The binder, an antibody Fv, covers a broad surface of a bacterial DUF882 domain-containing protein, where strands, loops and parts of helices present a mix of charged, polar and hydrophobic side chains. All structures and effects described here are predictions from a structural model, plausible but untested.

Target: MGNISKNFSRAEFACHCGCGYDEVSFALASALQKLRGRIGKPIVVISGCRCAKHNRAVGGAKSSQHLRGTAADVVAPGITLFELFNHALEIPEFSRGGIGIYPGRFLHLDVRGRPARWSYGGLTFPAALAKIQIDSAPLAGFVGPQGK

Starting design: VH: DVQLQESGPSLVKPSQTLSLTCSVTGDSVLSGDWSWIRKFPGNRLEYMGYVFYEGFAFYNPSLKSRISITRDTSKNQYYLDLNSVTTEDTATYYCANLLKGYWGQGTLVTVSA VL: DIVLTQSPATLSVTPGNSVSLSCRASQSILKDLHWYQQKSHESPRLLIKYASTLLSGIPSRFSGSGSGTDFTLSINSVETEDFGMYFCQQDLRTPSTFGGGTKLEIK

Folding the sequences together gives this model.
């Protein structure tokens, strides 16, 4: 049992700079719990809340939803990013919110309240979607956050 | 103006760990992908792996868990550790940010007894 | 792993003439193909990303085309500074791989 939902604890969303910012929104945590229930496998939060300093250091946008505790970068071990994307589209908060595809890495999911679609690495969103559909291999060589 | 500079030993004995440092100026090692690529004698390039955003990393399976790529944000550096080297690991090693088009100068590492 | 086959291995050209360099993938990589130049004693330099997108600062005499398995780097009116090695790279399928290179040399 997590401390903010069945499968999620506040600490999983804490800013990685160590500042202590962990004020994840209920809307995001609730949407992630719905997604977790749908896929039936653990979701790993790669990045959740970011303070302004850390957001700038990682090259995040000035208006990033991570600053507001309304976004998470996630993977689900054992399923592909394409499968995770399709499941996320079935969660109203994510289908009406932001989805960013980071091929070979993770999905950005947020609850900004309006649709936004983008991709990392200079790809258009349709091209990134095609890429994660074709490269269906699990994240080979992926060691995850913190190197543990 | 972004510069990447490799440093480390030019000669390593078989079975030892090859350890290289990439020093980055003009950009943050937290921002984007920071890779290691090597060029063997005969001009064959191999993509070794990268470290990305929040400590996420990828390693080429061909390196069979011998590889580790890490970073130190306080020094703005990232590192390659390649364990249990053999003469087949002799190559010029480059640090790079491929998406931004940055490459280091390259450093030749020779593995010999 | 995706094998990228570059041809020819060596291409001799008189400055002012135009050339085309080939990169063929062992299976479809869509447009996830990138071109690099490496001159003697220098590091590689990215010229073109995603088959056809020319990077800022690269002369317009360079262009790229192709999709799927067949890709071409074209240089219109080769200049003396263009001689060196050219590599293609795919990043669609893990792990990312490079071609064996084409040496562009003065005739």
């Amino acid at each position: 049992m997590g401390n903010i939902s069945k499968n999620f604890s506040r600490a999983e969303f804490a800013c990685h700079c160590g500042c202590g910012y962990d004020e994840v929104s209920f809307a995001l945590a609730s949407a992630l719990q719905k997604l977790r229930g749908r896929i039936g496998k653990p979701i790993v939060v790669i990045s959740g809340c970011r303070c302004a300093k850390h957001n700038r250091a990682v090259g995040g946008a000035k208006s990033s939803q991570h600053l507001r505790g309304t976004a998470a970068d996630v993977v689900a071990p054992g399923i592909t990013l394409f499968e995770l994307f399709n499941h996320a589209l079935e969660i109203p908060e994510f289908s009406r919110g932001g989805i960013g595809i980071y091929p070979g890495r993770f999905l950005h999911l947020d609850v900004r309240g309006r649709p936004a679609r983008w991709s990392y690495g200079g790809l258009t969103f349709p091209a990134a979607l095609a890429k994660i559909q074709i490269d269906s291999a699990p994240l080979a060589g992926f060691v995850g956050p913190q190197g543990k | 103006d972004v510069q990447l500079q490799e440093s480390g030993p030019s000669l390593v004995k078989p079975s030892q760990t090859l350890s290289l440092t990439c020093s980055v100026t003009g950009d943050s090692v937290l921002s984007g992908d920071w890779s290691w690529i090597r060029k063997f004698p005969g001009n064959r390039l191999e993509y070794m792996g990268y470290v990305f955003y929040e400590g996420f990393a990828f390693y080429n399976p061909s390196l069979k868990s011998r590889i580790s790529i890490t970073r130190d944000t306080s020094k703005n550096q990232y590192y390659l550790d390649l364990n249990s080297v053999t003469t087949e690991d002799t190559a010029t090693y480059y640090c790079a940010n491929l998406l931004k088009g940055y490459w280091g100068q390259g450093t030749l590492v020779t593995v010999s007894a | 792993d995706i094998v990228l086959t570059q041809s020819p291995a060596t291409l001799s050209v008189t400055p002012g003439n135009s050339v085309s360099l080939s990169c063929r993938a062992s299976q479809s990589i869509l447009k996830d193909l990138h071109w690099y130049q490496q001159k003697s004693h220098e590091s590689p330099r990215l010229l073109i990303k995603y088959a056809s997108t020319l990077l800022s600062g690269i002369p317009s005499r360079f262009s790229g085309s192709g999709s799927g398995t067949d890709f071409t780097l074209s240089i219109n009116s080769v200049e003396t500074e263009d001689f060196g090695m050219y590599f293609c790279q795919q990043d669609l399928r893990t792990p990312s791989t490079f071609g064996g290179g084409t040496k562009l040399e003065i005739k």

Binder residues are marked HC (heavy chain) or LC (light chain), and unmarked residues are the target's. Numbering is sequential along each chain and follows no antibody scheme. Each round is compared with the working design, the best one so far.

Round 1 combines HC F52L and F58L in CDR-H2 with LC R93G in CDR-L3, and is computed to be unfavorable. HC Leu52 still lies against Arg105 and Phe106, while HC Leu58 trades Ala140 for Phe142. LC Gly93 gives up the arginine's packing and hydrogen bond with Ile134, a possible source of the setback.

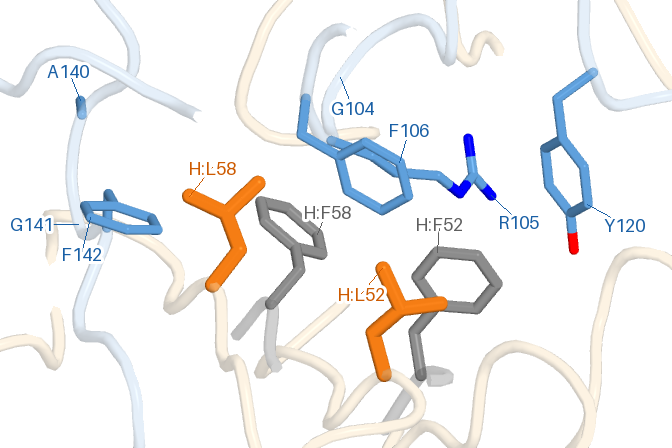
HC F52L and F58L near Arg105, Phe106 and Ala140, with old side chains gray, new ones orange and target residues blue. Throughout, dashed lines are the polar contacts of just the one model drawn; the text goes by what most predictions agree on, which may be fewer bonds.

With HC Y59R and LC D91L, round 2 is expected to give a much weaker binder. HC Arg59 stays against Val143 but lacks the tyrosine's backbone hydrogen bond to Gly141. LC Leu91, in CDR-L3, keeps a backbone hydrogen bond to Lys131, but a neutral side chain cannot replace the aspartate's salt bridge to that lysine.

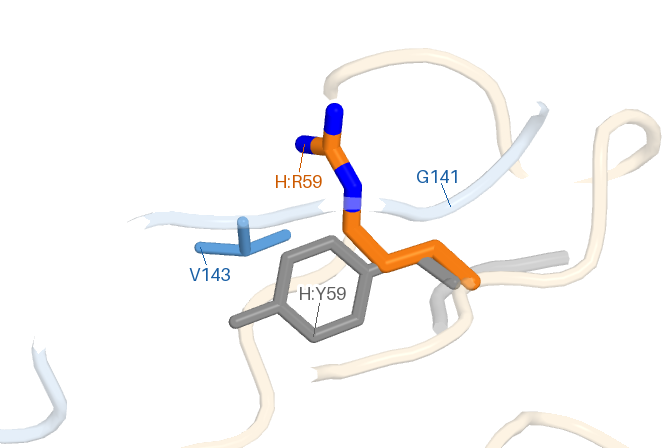
HC Y59R beside Gly141 and Val143.

Round 3 tries HC F56E, HC F58R and LC D91M, which together are computed to be strongly unfavorable. HC Glu56 puts a charge against hydrophobic Ile46 and Phe142, probably a poor match. HC Arg58 leaves Ala140 and Gly141 for Leu139 and the Gly104 backbone, and LC Met91 forfeits the salt bridge to Lys131.

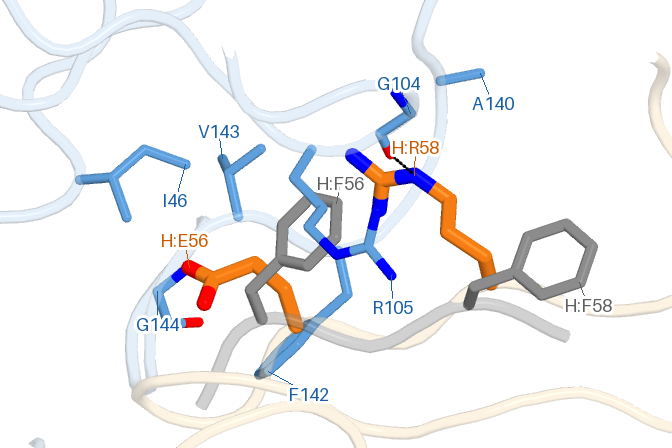
HC F56E and F58R near Ile46, Gly104, Ala140 and Phe142.

HC F52M and F56L, in round 4, are expected to make a stronger binder. Where the phenylalanine rested only on Phe142, HC Leu56 also reaches Ile46, Arg105 and Phe106, suggesting that a compact, branched side chain fits this greasy pocket better. HC Met52 keeps Arg105 and exchanges Phe106 for Tyr120. Nearby, HC Tyr50 gains a hydrogen bond to Arg105, and backbone pairing with Val143 shifts from HC Ala57 to HC Gly55. Both substitutions enter the working design.

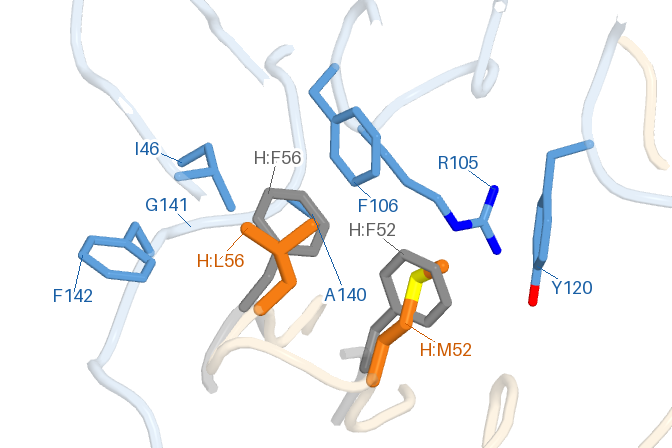
HC F52M and F56L among Ile46, Arg105, Phe106, Tyr120 and Phe142.

Round 5 pairs HC L30I in CDR-H1 with LC D91Y, and the result is computed to be highly unfavorable. The model cannot place this variant reliably, so its contacts are unknown. HC Leu30 ordinarily rests on Ala57, and the tyrosine replaces a charged partner of Lys131 with a bulky, neutral ring.

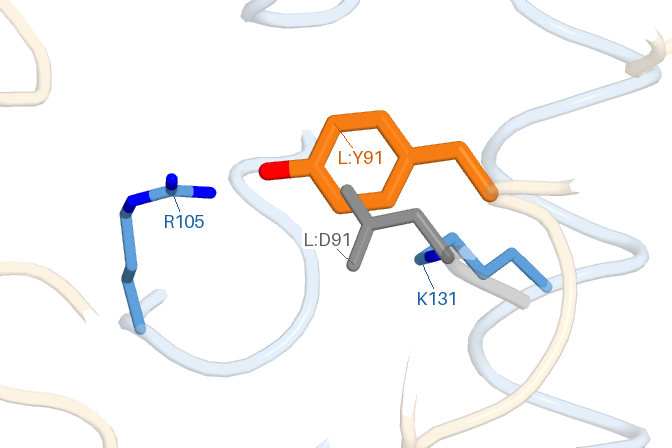
LC D91Y with Arg105 and Lys131.

A much weaker binder is expected from round 6, HC D33T with G55A. In CDR-H1, HC Thr33 hydrogen-bonds to Arg105 and Tyr120 but lacks the aspartate's salt bridge to the arginine and its packing on the tyrosine. HC Ala55 loses the glycine's backbone bonds to Val143 and Gly144. Either loss could be responsible.

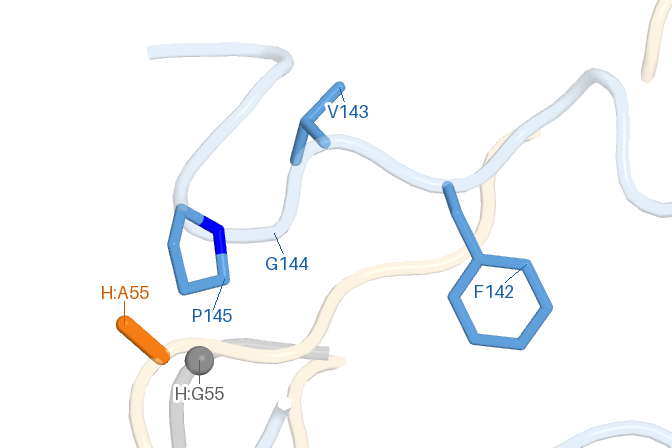
HC G55A beside Val143 and Gly144.

In round 7, HC G32Y and LC D91T are computed to be very unfavorable. HC Tyr32 lies against Tyr102 and Tyr120, which the glycine hardly reached, but HC Met52 leaves Tyr120 and HC Tyr50 loses its bond to Arg105. The new ring may crowd that region. LC Thr91, though polar, has no charge to offer Lys131.

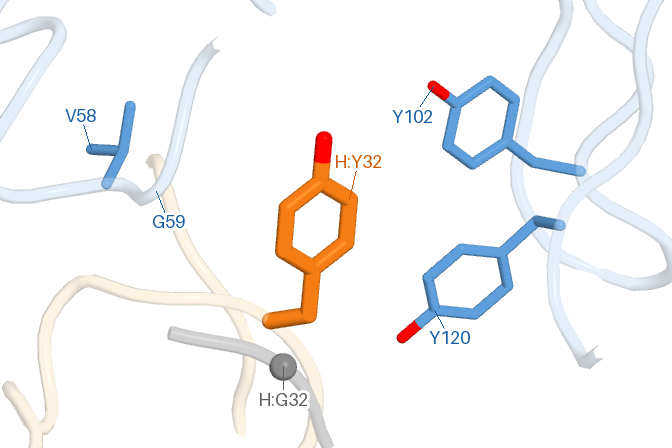
HC G32Y near Tyr102 and Tyr120.

Round 8 brings HC D33M, HC Y53H and, in CDR-L1, LC L30F; the variant is expected to bind far more weakly. No dependable complex emerges. The substitutions remove the acid facing Arg105, shrink the ring that lies on Val58 and Phe106, and enlarge the side chain on Ile134, but their effects cannot be separated.

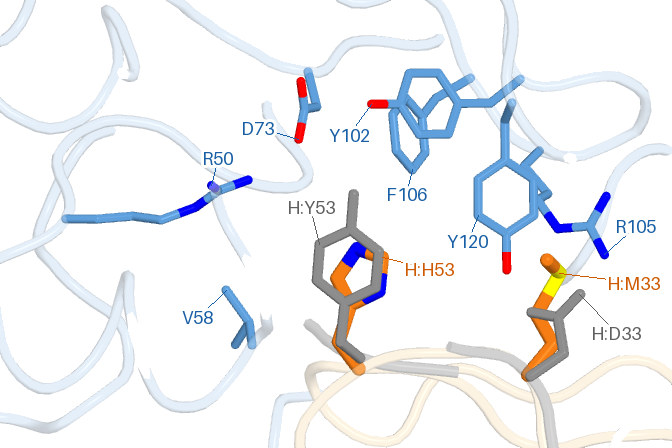
HC D33M and Y53H, overlaid on the earlier design's pose, near Val58, Arg105, Phe106 and Tyr120.

The round 9 set, HC G55P, HC A57I and LC Y50F, is computed to be favorable. In CDR-L2, LC Phe50 adds Gly122 to the tyrosine's packing on Leu123, so the hydroxyl seems dispensable. HC Ile57 keeps the backbone bond to Gly141 but leaves Val143, while HC Pro55 loses the glycine's backbone bonds and only grazes the target. Proline may stiffen CDR-H2, though the contacts do not clearly explain the gain. All three are carried forward.

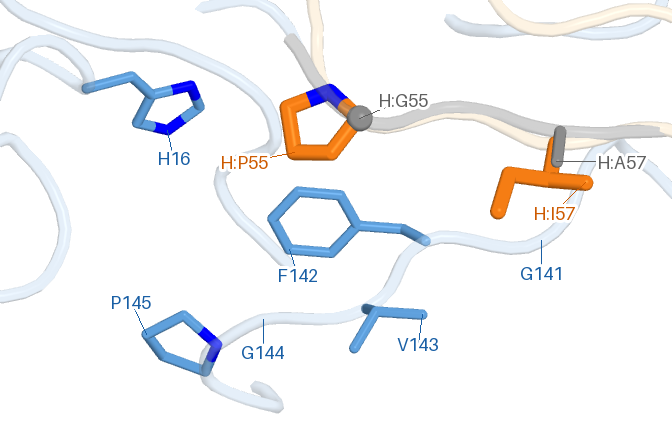
HC G55P and A57I along the loop from Gly141 to Pro145.

LC L30N and D32N, both in CDR-L1, are computed to be roughly neutral in round 10, so the working design stays as it is. LC Asn30 scarcely reaches Ile134, where the leucine packed, although LC Arg93 gains a bond to that residue's backbone. LC Asn32 drops the salt bridge to Lys131, and LC Asp91 loses its own as well. Lost salt bridges to this lysine therefore seem an incomplete explanation for the earlier LC 91 results.

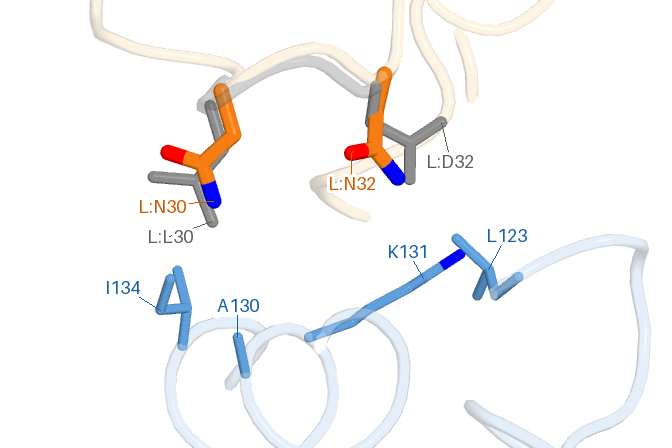
LC L30N and D32N near Leu123, Lys131 and Ile134.

Round 11 lengthens two acids, with HC D33E and LC D32E, and is expected to yield a stronger binder. HC Glu33 retains the salt bridge to Arg105 and the hydrogen bond to Tyr120, though it no longer packs on that ring. LC Glu32 keeps its salt bridge to Lys131 and adds packing on Leu123. HC Tyr53 also settles against Ser47, Arg50 and Asp73. The extra reach may let the charges pair while neighboring residues fit more closely. The working design takes both glutamates.

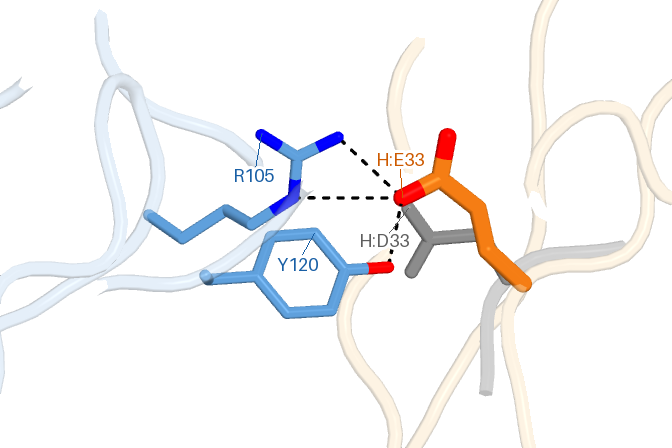
HC D33E facing Arg105 and Tyr120.

For round 12, HC E54S and L56F are computed to be strongly unfavorable. HC Glu54 packs and hydrogen-bonds with His16, Ser47 and His54, whereas serine, apparently too short, keeps only a backbone bond to His16. HC Phe56 holds most of the leucine's contacts but loses Ala140, and HC Tyr53 separates from Arg50.

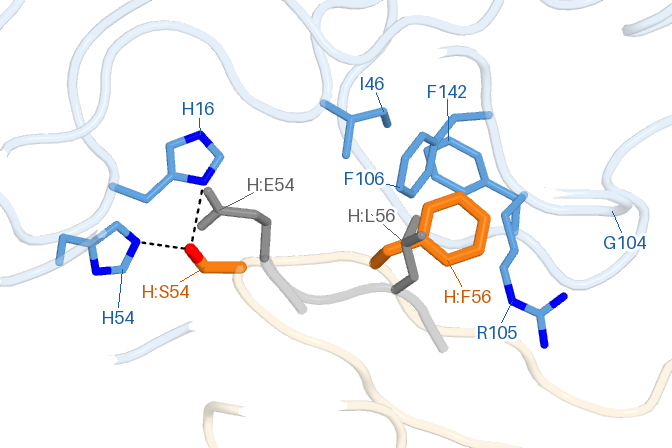
HC E54S and L56F near His16, Ile46, His54, Phe106 and Phe142.

HC Y53F with L56E, in round 13, is expected to be a far weaker binder. Its placement on the target is too uncertain to read contacts from. Phenylalanine lacks the hydroxyl that presumably lets HC Tyr53 bond to Arg50 and Asp73, and glutamate again brings charge to the hydrophobic site of HC Leu56.

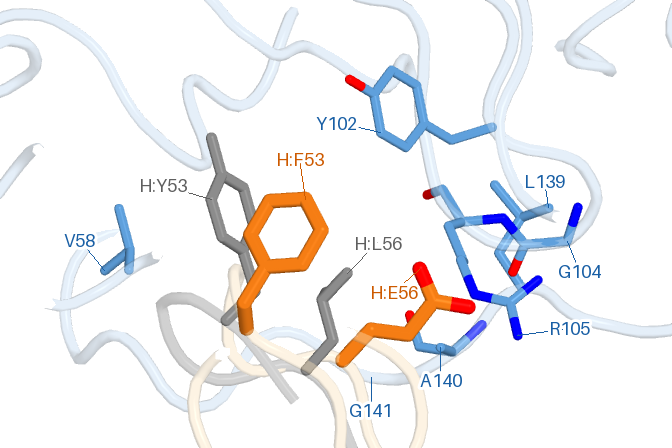
HC Y53F and L56E, overlaid on the earlier design's pose, near Val58, Arg105 and Ala140.

Round 14 combines HC F58Q, HC L99Y and LC T94S, and is computed to be very unfavorable. In CDR-H3, HC Tyr99 keeps the leucine's contact with Gly121 but loses Tyr120. LC Ser94 gives up the threonine's hydrogen bonds to Asp135 and its packing on Ala137, perhaps because the methyl group helps seat it. HC 58 makes only slight contact before and after.

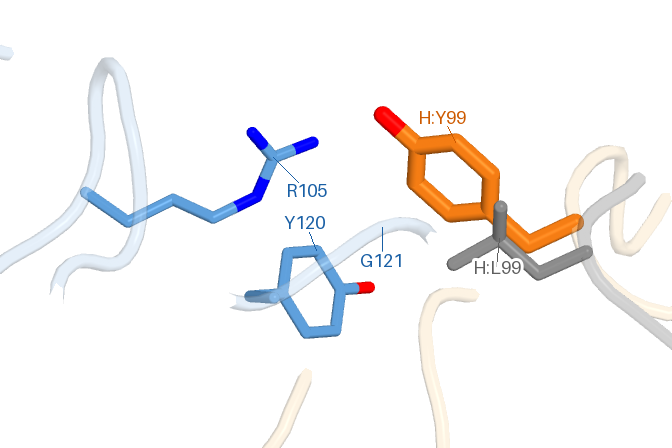
HC L99Y near Tyr120 and Gly121.

The substitutions of round 15, HC S31T and Y53M, are expected to weaken binding greatly, and the model finds no trustworthy arrangement for the complex. HC Ser31 only brushes Ala57, Val58 and Gly59. HC Tyr53 is far more deeply engaged, which makes the loss of its ring and hydroxyl the likelier cause.

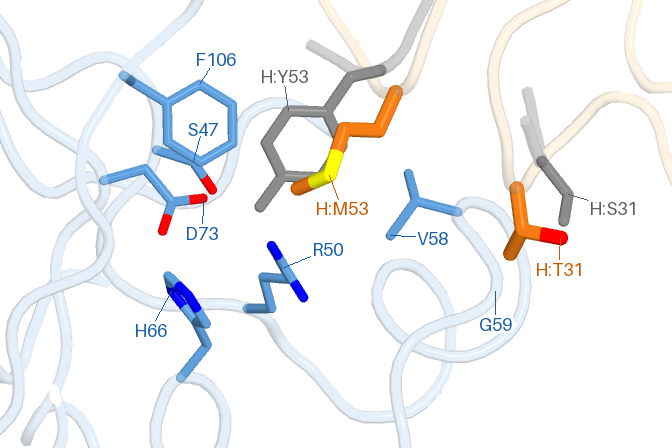
HC S31T and Y53M near Ser47, Arg50, Val58, Asp73 and Phe106.

In round 16, HC L56F, LC E32D and LC L92F prove highly unfavorable in the computation. HC Phe56 trades Ala140 for Leu139, and HC Tyr50 loses both Arg105 and Ala140, suggesting that the larger ring disturbs its neighbor. LC Asp32 keeps the salt bridge to Lys131 but falls short of Leu123. LC Phe92 covers Lys131 and Ile134, as the leucine does.

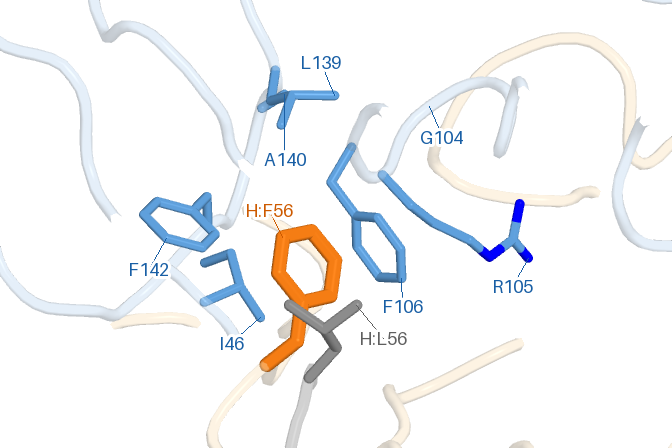
HC L56F among Ile46, Arg105, Phe106, Leu139 and Phe142.

Round 17, HC L30T with LC L92F, is expected to produce a much weaker binder. Locally both add contacts: HC Thr30 keeps its packing on Ala57 and bonds to that backbone, while LC Phe92 gains Asp135 and a backbone bond to Lys131. Farther away, CDR-H2 loses its hold on Ala140 and Gly141. That shift may matter, but the local contacts do not explain the result.

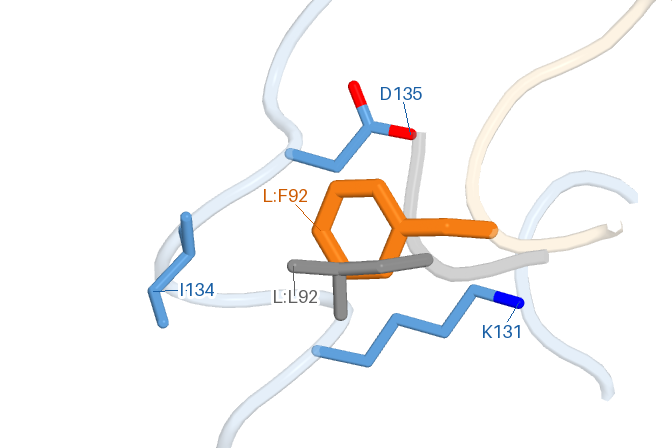
LC L92F beside Lys131, Ile134 and Asp135.

The best design overall is the working design from round 11. It carries HC D33E, F52M, G55P, F56L and A57I with LC D32E and Y50F. Its interface is modelled with confidence, and it is expected to be a far stronger binder than the starting design.

Final design: VH: DVQLQESGPSLVKPSQTLSLTCSVTGDSVLSGEWSWIRKFPGNRLEYMGYVMYEPLIFYNPSLKSRISITRDTSKNQYYLDLNSVTTEDTATYYCANLLKGYWGQGTLVTVSA VL: DIVLTQSPATLSVTPGNSVSLSCRASQSILKELHWYQQKSHESPRLLIKFASTLLSGIPSRFSGSGSGTDFTLSINSVETEDFGMYFCQQDLRTPSTFGGGTKLEIK

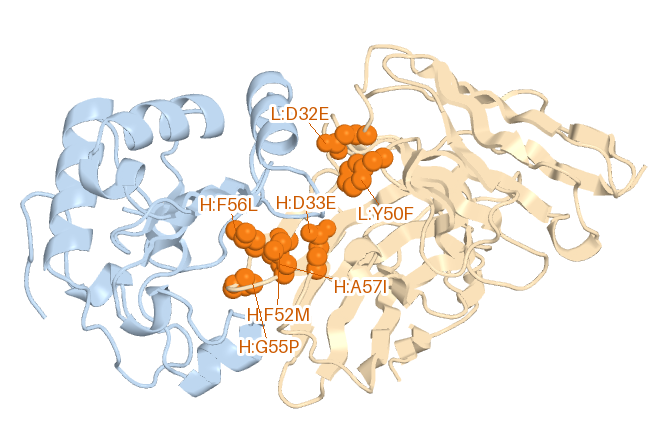
The final complex, with the target pale blue, the binder pale orange and side chains that differ from the start as orange spheres.

Every round changes several residues, so preferences at single positions are inferences. The predictions favor an interface centered on CDR-H2, with tyrosine at HC 53 for Arg50 and Asp73, glutamate at HC 54 for His16, Ser47 and His54, and leucine at HC 56 for the pocket around Ile46, Phe106 and Phe142. HC Pro55 and Ile57 pair through their backbones with Val143 and Gly141 in the final model. Around Arg105 and Tyr120, the favored set is an acid at HC 33, preferably glutamate, supported by HC Tyr50, Met52 and Leu99.

On the light chain, the predictions favor aspartate at LC 91, glutamate at LC 32 (though asparagine is tolerated), phenylalanine at LC 50 against Leu123, leucine at LC 92 against Ile134, and threonine at LC 94 for Asp135. They argue against neutral replacements at HC 33 or LC 91, changing HC Tyr53, shortening HC Glu54, putting charge at HC 56, and placing aromatic rings at HC 32, HC 56, HC 99 or LC 92.